An antibody Fv against an arginine–tRNA ligase

The starting design was an antibody Fv modelled against a largely helical site on arginine–tRNA ligase from Bacteroidota, of which the sequence here may be a single domain. All structures and binding outcomes were computer predictions, not measurements.

Target: MAAKEKSLIKLLYDYPTTVELAAQNLSPAMIANYVYDLAKEFNQFYQEITILKEEDSGKRTFRLALSEFTGNTIKSAMALLGIEVPERM

Starting design: VH: QVQLVQSGSELKKPGASVKVSCKASEYTSTHQFFNWVKQAPGQGFEWMGWIETKYGDLTYAQGFTGRFVFSLDTSVSTAYLQISSLKAEDTATYYCANRDLLGYFYWGQGTTVTVSS VL: DVVMTQTPPSLPVNPGEPASISCRSSQSDPVLQRLIILHWYLQKPGQSPQLLIYKASNRASGVPDRFSGSGSGTDFTLKISWVEAEDVGVYFCSQLLLFDLTFGGGTKLEIK

Folding the sequences together gives this model.
Amino acid sequence: MAAKEKSLIKLLYDYPTTVELAAQNLSPAMIANYVYDLAKEFNQFYQEITILKEEDSGKRTFRLALSEFTGNTIKSAMALLGIEVPERM
Amino acid sequence: QVQLVQSGSELKKPGASVKVSCKASEYTSTHQFFNWVKQAPGQGFEWMGWIETKYGDLTYAQGFTGRFVFSLDTSVSTAYLQISSLKAEDTATYYCANRDLLGYFYWGQGTTVTVSS
Amino acid sequence: DVVMTQTPPSLPVNPGEPASISCRSSQSDPVLQRLIILHWYLQKPGQSPQLLIYKASNRASGVPDRFSGSGSGTDFTLKISWVEAEDVGVYFCSQLLLFDLTFGGGTKLEIK
Repeated sequence: MAAKEKSLIKLLYDYPTTVELAAQNLSPAMIANYVYDLAKEFNQFYQEITILKEEDSGKRTFRLALSEFTGNTIKSAMALLGIEVPERM
Repeated sequence: QVQLVQSGSELKKPGASVKVSCKASEYTSTHQFFNWVKQAPGQGFEWMGWIETKYGDLTYAQGFTGRFVFSLDTSVSTAYLQISSLKAEDTATYYCANRDLLGYFYWGQGTTVTVSS
Repeated sequence: DVVMTQTPPSLPVNPGEPASISCRSSQSDPVLQRLIILHWYLQKPGQSPQLLIYKASNRASGVPDRFSGSGSGTDFTLKISWVEAEDVGVYFCSQLLLFDLTFGGGTKLEIK
């Protein structure tokens, strides 16, 4: 498993805990920092997918699924920030 | 509210260097992306890239990978754009822009660099 | 590389008439298309850009309700239901995808 895949999976795994801690600490900044980190890792991973287009079909299917989960997680985190009153952030 | 305040306009000769600053007046997040945007007279916007405050990572857009250097001084919440070996084609207004957590961009007032002999 | 195609480049209108401006992204990946954040800006002569519409369809604070945005995926439209003299300027879309910006070429709105 590539290092960027492991990094993405760890960030995705940490999302529910990050949301819980942000709520406990009343800190939308924790969600903001998380989504920036996840989006940065995703951008690096996504550029790597383009390089690896000729890989085995099983690896491609896994990476497409990982891409879908990451995209959904980014969207979810952005929605949580949009529930906060933006002008007061 | 975050405000971005840029350094004043510059008149330079070809071959000189310029360093434009962009200071964030209030800090609402520990992780910011300072974007630089070029607008030549009568032209649209060209995104030049960004530098981010958490890891010091940066990206230069294609066409801006040579004479253009982004840097930070996080102790004073300031980003810098340095342009070396100035050419007439560098005459433009340079904006810094940052986004909030909802993707809004707030723009500095712009710094006009004029390169003439 | 992703391109934002904005049309028209020039838009002369009579006061009181509607106006419509289009932006299209060249992004082909369905996952990335869903992550596109599209904004509309107006740059009045001699001024910095000001935000009109964020996230495709939300009016920024202080923007009149005659401005509206629509679209998703790769196709986005800004509409002005009734053009006023104060609307003169250059309109730009911006695509934010993750951290990278792409700007449309701009639309100069003029009163005929």

Residues were numbered sequentially along each chain. Heavy F33 and L101 and light F99 gathered around target Y36. Heavy E52 and D57 formed salt bridges with target K40, and heavy K54 formed one with target D37. Light V31, L32, L35 and L98 surrounded target F42, while light D29 hydrogen-bonded to target Y46.

Round 1 changed heavy T to I at position 30, D to G at 57 and L to I at 101, and light V to L at 31. T30 had no steady contact, D57 paired with target K40, L101 touched target A32 and Y36, and V31 touched target F42, S67 and E68. Predicted binding worsened sharply, and the starting design remained the working design. No reliable pose emerged. Losing a salt bridge and reshaping two packing residues could each have contributed.

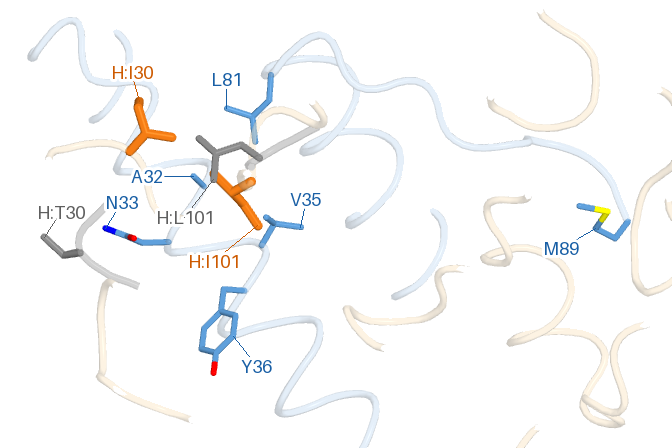
Heavy L101I and T30I near target A32, V35, Y36 and L81, with old side chains gray, new ones orange and target residues blue. Here and below, any dashes link polar atoms that lie close in one sampled model; the text goes by what most predictions agree on, which may be fewer bonds.

Round 2 changed heavy E to F at position 52 and R to S at 99. E52 had paired with target K40, and R99 had grazed target Y36. Judged against the working design, the variant's predicted hold was far firmer, and both edits were kept. The pose shifted: F52 packed against target Y36, S99 made no steady contact, and heavy H31 gained target A32 and a hydrogen bond to N33. Heavy Y55 lost its hydrogen bond to target D37. Aromatic packing may have been worth more than the salt bridge, though removing the bulky arginine could also have helped.

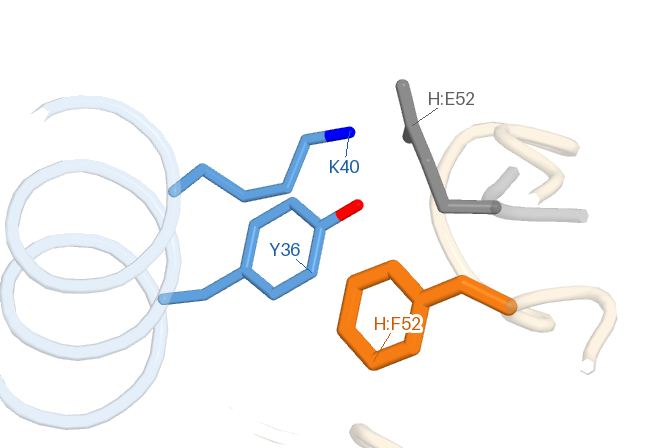
Heavy E52F beside target Y36 and K40.

Round 3 changed heavy Y to L at position 104 and light L to I at 32. Y104 had rested on target R88, and L32 on target F42 and Y46. The result was likely a much poorer binder and was dropped. The model could not place it confidently. Isoleucine branches closer to the backbone than leucine and may have fitted the target's rings badly, but the edits were not separated.

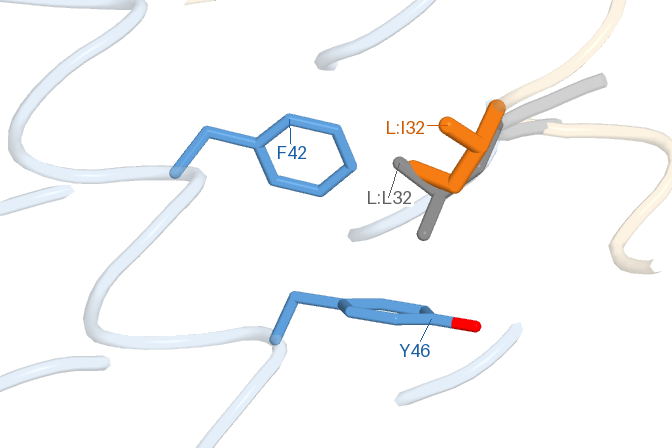
Light L32I beside target F42 and Y46.

Round 4 changed heavy F to D at position 33, D to E at 100 and Y to G at 104, and light L to K at 35. F33 had touched target Y36, D100 and Y104 had engaged target R88, the former through a salt bridge, and L35 had touched target F42, I74 and K75. The variant ranked far lower for predicted binding and was discarded. Its pose was uncertain. Two hydrophobic packing residues had become charged, plausibly a costly exchange because burying a charge strips away its water.

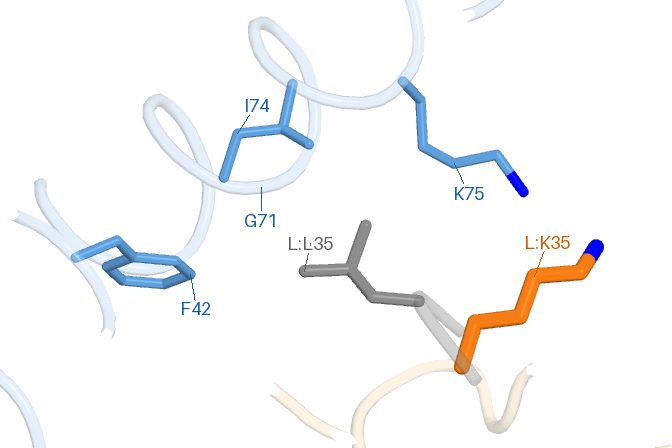
Light L35K near target F42, G71, I74 and K75, with the variant laid onto the earlier pose.

Round 5 changed light L to W at position 32 and L to V at 98. Both leucines had touched target F42, with L32 also reaching Y46, and L98 reaching A39 and N43. The pair was likely a large setback and was not kept. No dependable pose was found. Tryptophan may have been too bulky, or valine too short, for the space around target F42.

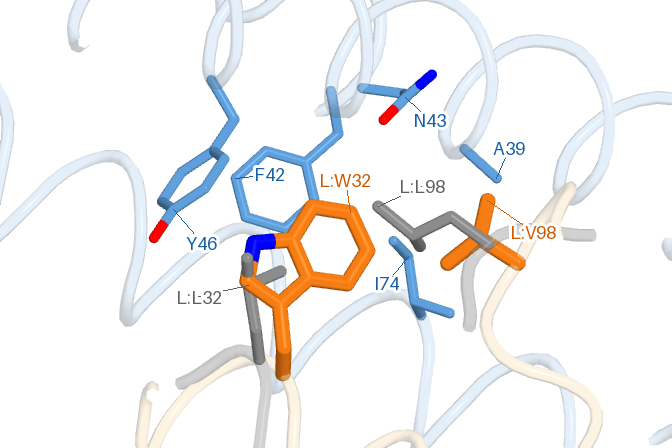
Light L98V and L32W near target A39, F42, N43 and Y46.

Round 6 changed heavy Y to N at position 104 and light R to S at 34. Y104 had lain against target R88, while R34 had a salt bridge to target E68 and a backbone hydrogen bond with target K75. Predicted binding improved, and both edits entered the working design. N104 had no steady contact, S34 hydrogen-bonded to target K75, and heavy L101 gained target V35. Smaller polar residues may have let the loops settle, and the lost contacts were apparently dispensable.

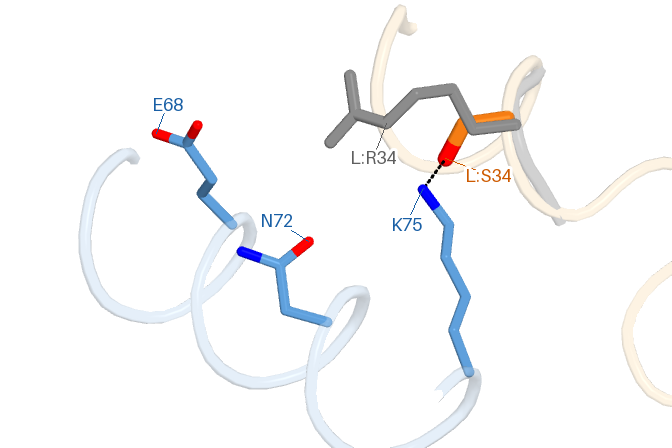
Light R34S beside target E68, N72 and K75.

Round 7 changed light S to V at position 34 and L to Q at 35. S34 had bonded to target K75, and L35 had packed against target F42, I74 and K75. The predicted hold was far looser than the working design's, so neither edit stayed. The model settled on no clear pose. Valine lacks serine's hydroxyl, and glutamine brings a polar group to a largely nonpolar patch, so either could have been responsible.

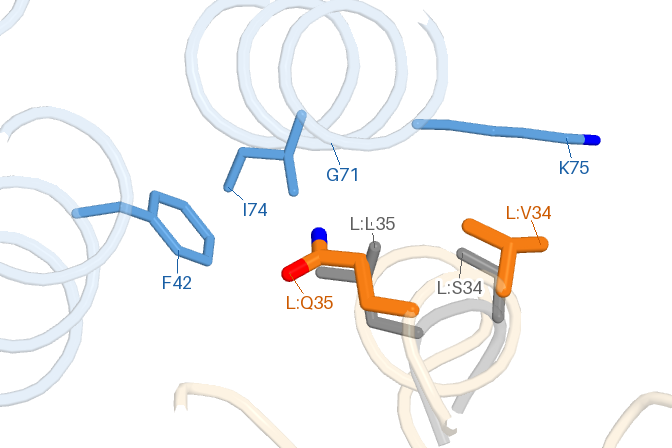
Light L35Q and S34V near target F42, I74 and K75.

Round 8 changed heavy L to T at position 101 and light D to S at 100. L101 had spanned target A32, V35, Y36 and L81, whereas D100 only brushed target N43. This was likely a much weaker binder and was set aside. T101 retained only target A32 and L81, and S100 had no steady contact. The shorter, more polar threonine probably left a hydrophobic hollow underfilled.

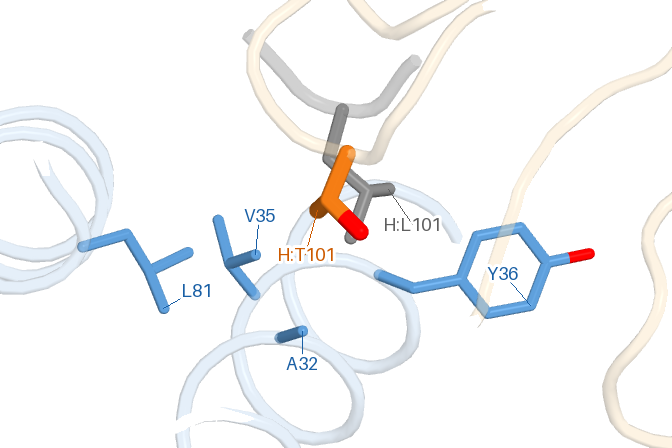
Heavy L101T among target A32, V35, Y36 and L81.

Round 9 changed heavy Y to R at position 55 and light D to T at 100. Y55 had packed against target Y36, and D100 had grazed target N43. The variant ranked about equally for predicted binding, and the working design stood. R55 kept the packing and added a salt bridge to target D37, T100 still grazed target N43, and heavy L101 lost target V35. The new charge pair may have earned little because water competes for such partners.

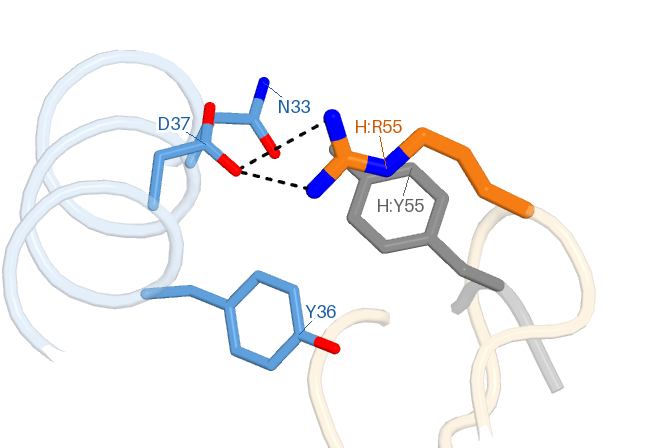
Heavy Y55R beside target N33, Y36 and D37.

Round 10 changed heavy Y to L at position 55 and L to G at 102. Y55 had touched target Y36, and L102 had covered target M78, L81 and G82. The edits were likely a major setback and were dropped. L55 made no steady contact, and G102 only skimmed target I83. Packing had vanished at two places, which probably accounted for the decline.

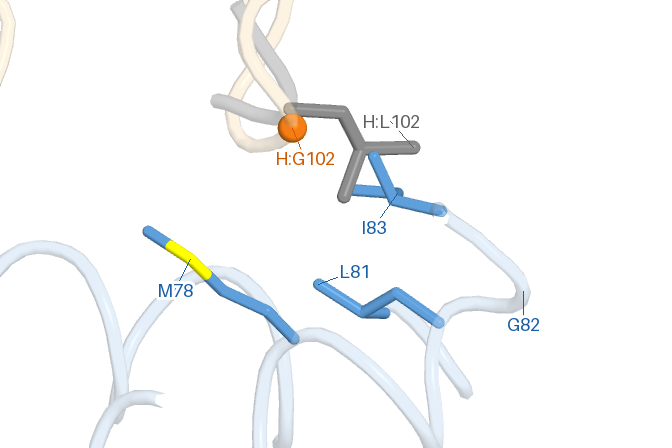
Heavy L102G near target M78, L81, G82 and I83.

Round 11 changed heavy F to I at position 33 and Y to A at 55. Both rings had leaned on target Y36. Predicted binding worsened, and the working design was retained. Neither replacement held a steady contact, the pose shifted, and heavy L102 and light F99 lost target M78. Light L98 gained a backbone hydrogen bond with target N43, but this apparently could not replace the broad surfaces of the rings.

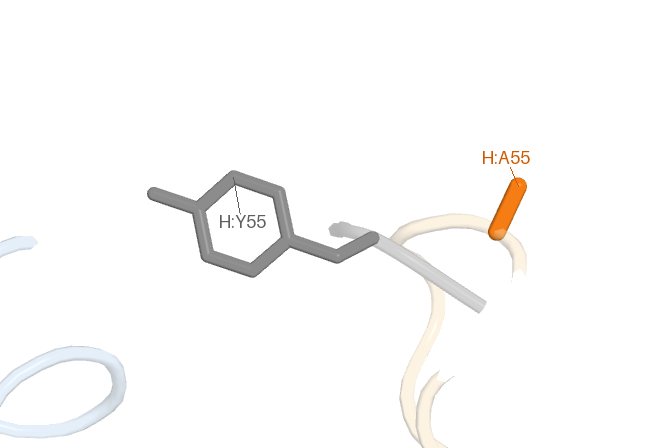
Heavy Y55A, with the old binder laid onto the new pose and no target residue close enough to draw.

Round 12 changed heavy L to K at position 102 and light D to L at 29. L102 had covered target M78, L81 and G82, and D29 had hydrogen-bonded to target Y46. The predicted hold was much looser, and the variant was discarded. K102 bonded to the backbone of target L81 but lost M78, while L29 packed against target Y46 and L52 without the hydrogen bond. Heavy L101 lost target Y36, and light V31 and L35 lost target F42, suggesting that the new contacts came at the expense of central packing.

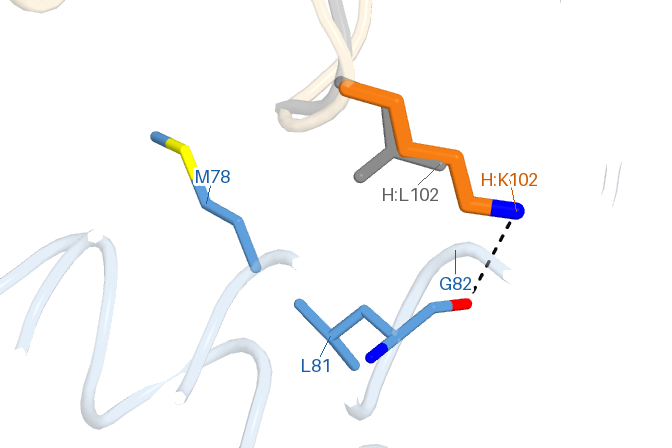
Heavy L102K beside target M78, L81 and G82.

Round 13 changed heavy L to T at position 101 and light L to I at 32. L101 had touched target A32, V35, Y36 and L81, and L32 had touched target Y46. The variant was likely a far poorer binder and was not kept. It had no trustworthy pose. Each edit had already appeared in an unfavorable pair, which strengthened the case for both leucines without isolating either.

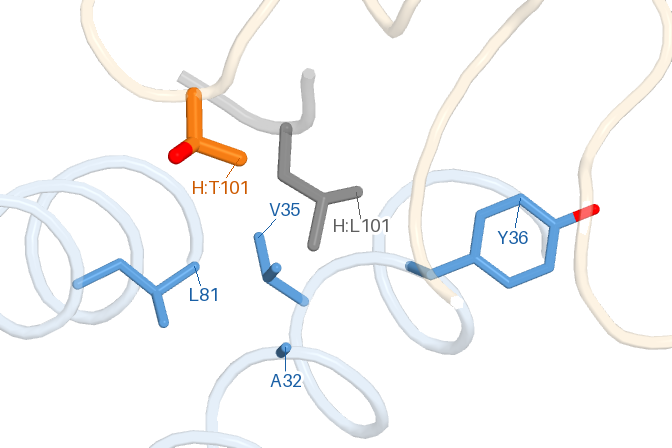
Heavy L101T near target A32, V35, Y36 and L81, with the variant laid onto the earlier pose.

Round 14 changed heavy Q to N at position 32, K to A at 54 and F to I at 105, and light D to T at 100. Q32 and F105 had no steady contacts, while K54 grazed target N33 and D100 grazed target N43. The variant ranked higher for predicted binding and became the working design. None of the new residues touched the target steadily, but heavy Y55 gained packing against target N33 and D37 and regained its hydrogen bond to D37. Light L35 lost target F42. The benefit seemed indirect, and the contacts did not reveal which edit supplied it.

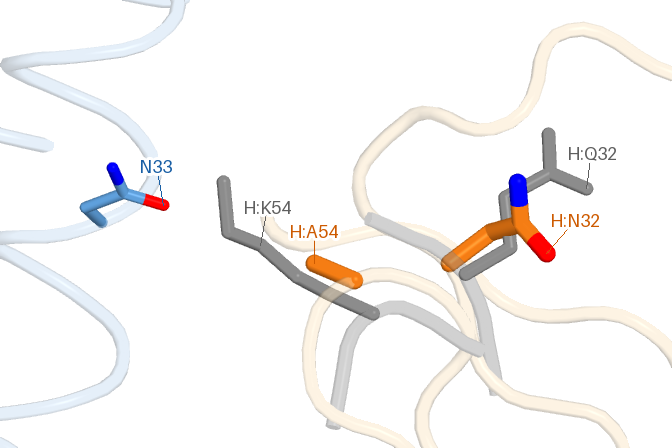
Heavy K54A and Q32N, shown with target N33.

Round 15 changed heavy L to F at position 102 and light L to F at 32. L102 had touched target M78 and L81, and L32 had touched target F42 and Y46. The pair was likely a setback and was dropped. Both rings kept those contacts, and F102 added target G82. However, heavy L101 lost target L81, and the hydrogen bonds from heavy Y55 to target N33 and from light D29 to target Y46 disappeared, although light Q27 took up the latter. The larger side chains may have displaced their neighbors.

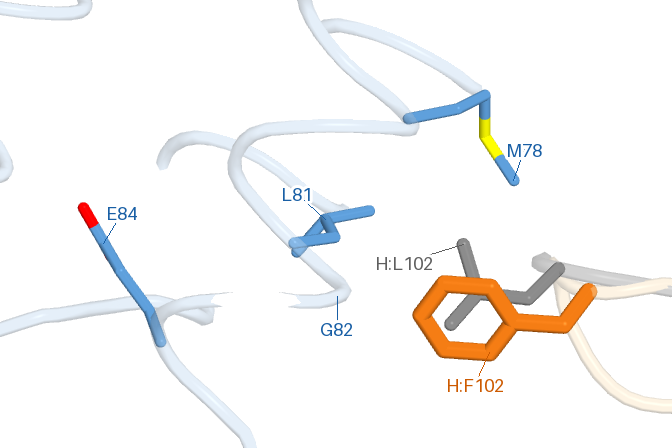
Heavy L102F near target M78, L81, G82 and E84.

The best design was the one from round 14, carrying the edits of rounds 2, 6 and 14. It had a confidently modelled interface and far better predicted binding than the start.

Final design: VH: QVQLVQSGSELKKPGASVKVSCKASEYTSTHNFFNWVKQAPGQGFEWMGWIFTAYGDLTYAQGFTGRFVFSLDTSVSTAYLQISSLKAEDTATYYCANSDLLGNIYWGQGTTVTVSS VL: DVVMTQTPPSLPVNPGEPASISCRSSQSDPVLQSLIILHWYLQKPGQSPQLLIYKASNRASGVPDRFSGSGSGTDFTLKISWVEAEDVGVYFCSQLLLFTLTFGGGTKLEIK

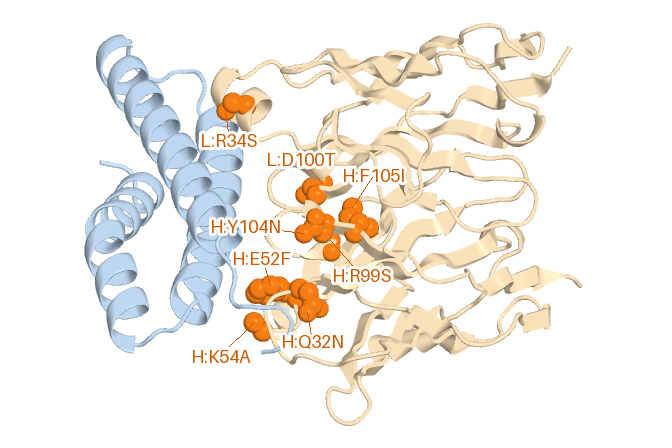
The whole final complex, with the target pale blue, the binder pale orange and side chains that differ from the start as orange spheres.

The predictions favored an aromatic enclosure for target Y36, built from heavy F33, W50, F52 and Y55 and light F99, although arginine appeared tolerable at heavy 55. They also favored keeping leucine at heavy 101 and 102, against target A32, V35, M78 and L81, and at light 32, 35 and 98, which joined light V31 in covering target F42, Y46 and I74. Polar partners bordered this packing: heavy H31 and Y55 for target N33, heavy Y55 for target D37, heavy D57 for target K40, light D29 for target Y46 and light S34 for target K75.

Since edits always came in groups, these preferences remained inferences. The predictions argued against stripping rings from around target Y36, and against making the packing leucines charged, polar, smaller, bulkier or differently branched. Salt bridges could be surrendered at heavy 52 and light 34, and adding one at heavy 55 brought no evident gain, so close nonpolar fit appeared to matter more to this target than additional charge pairs.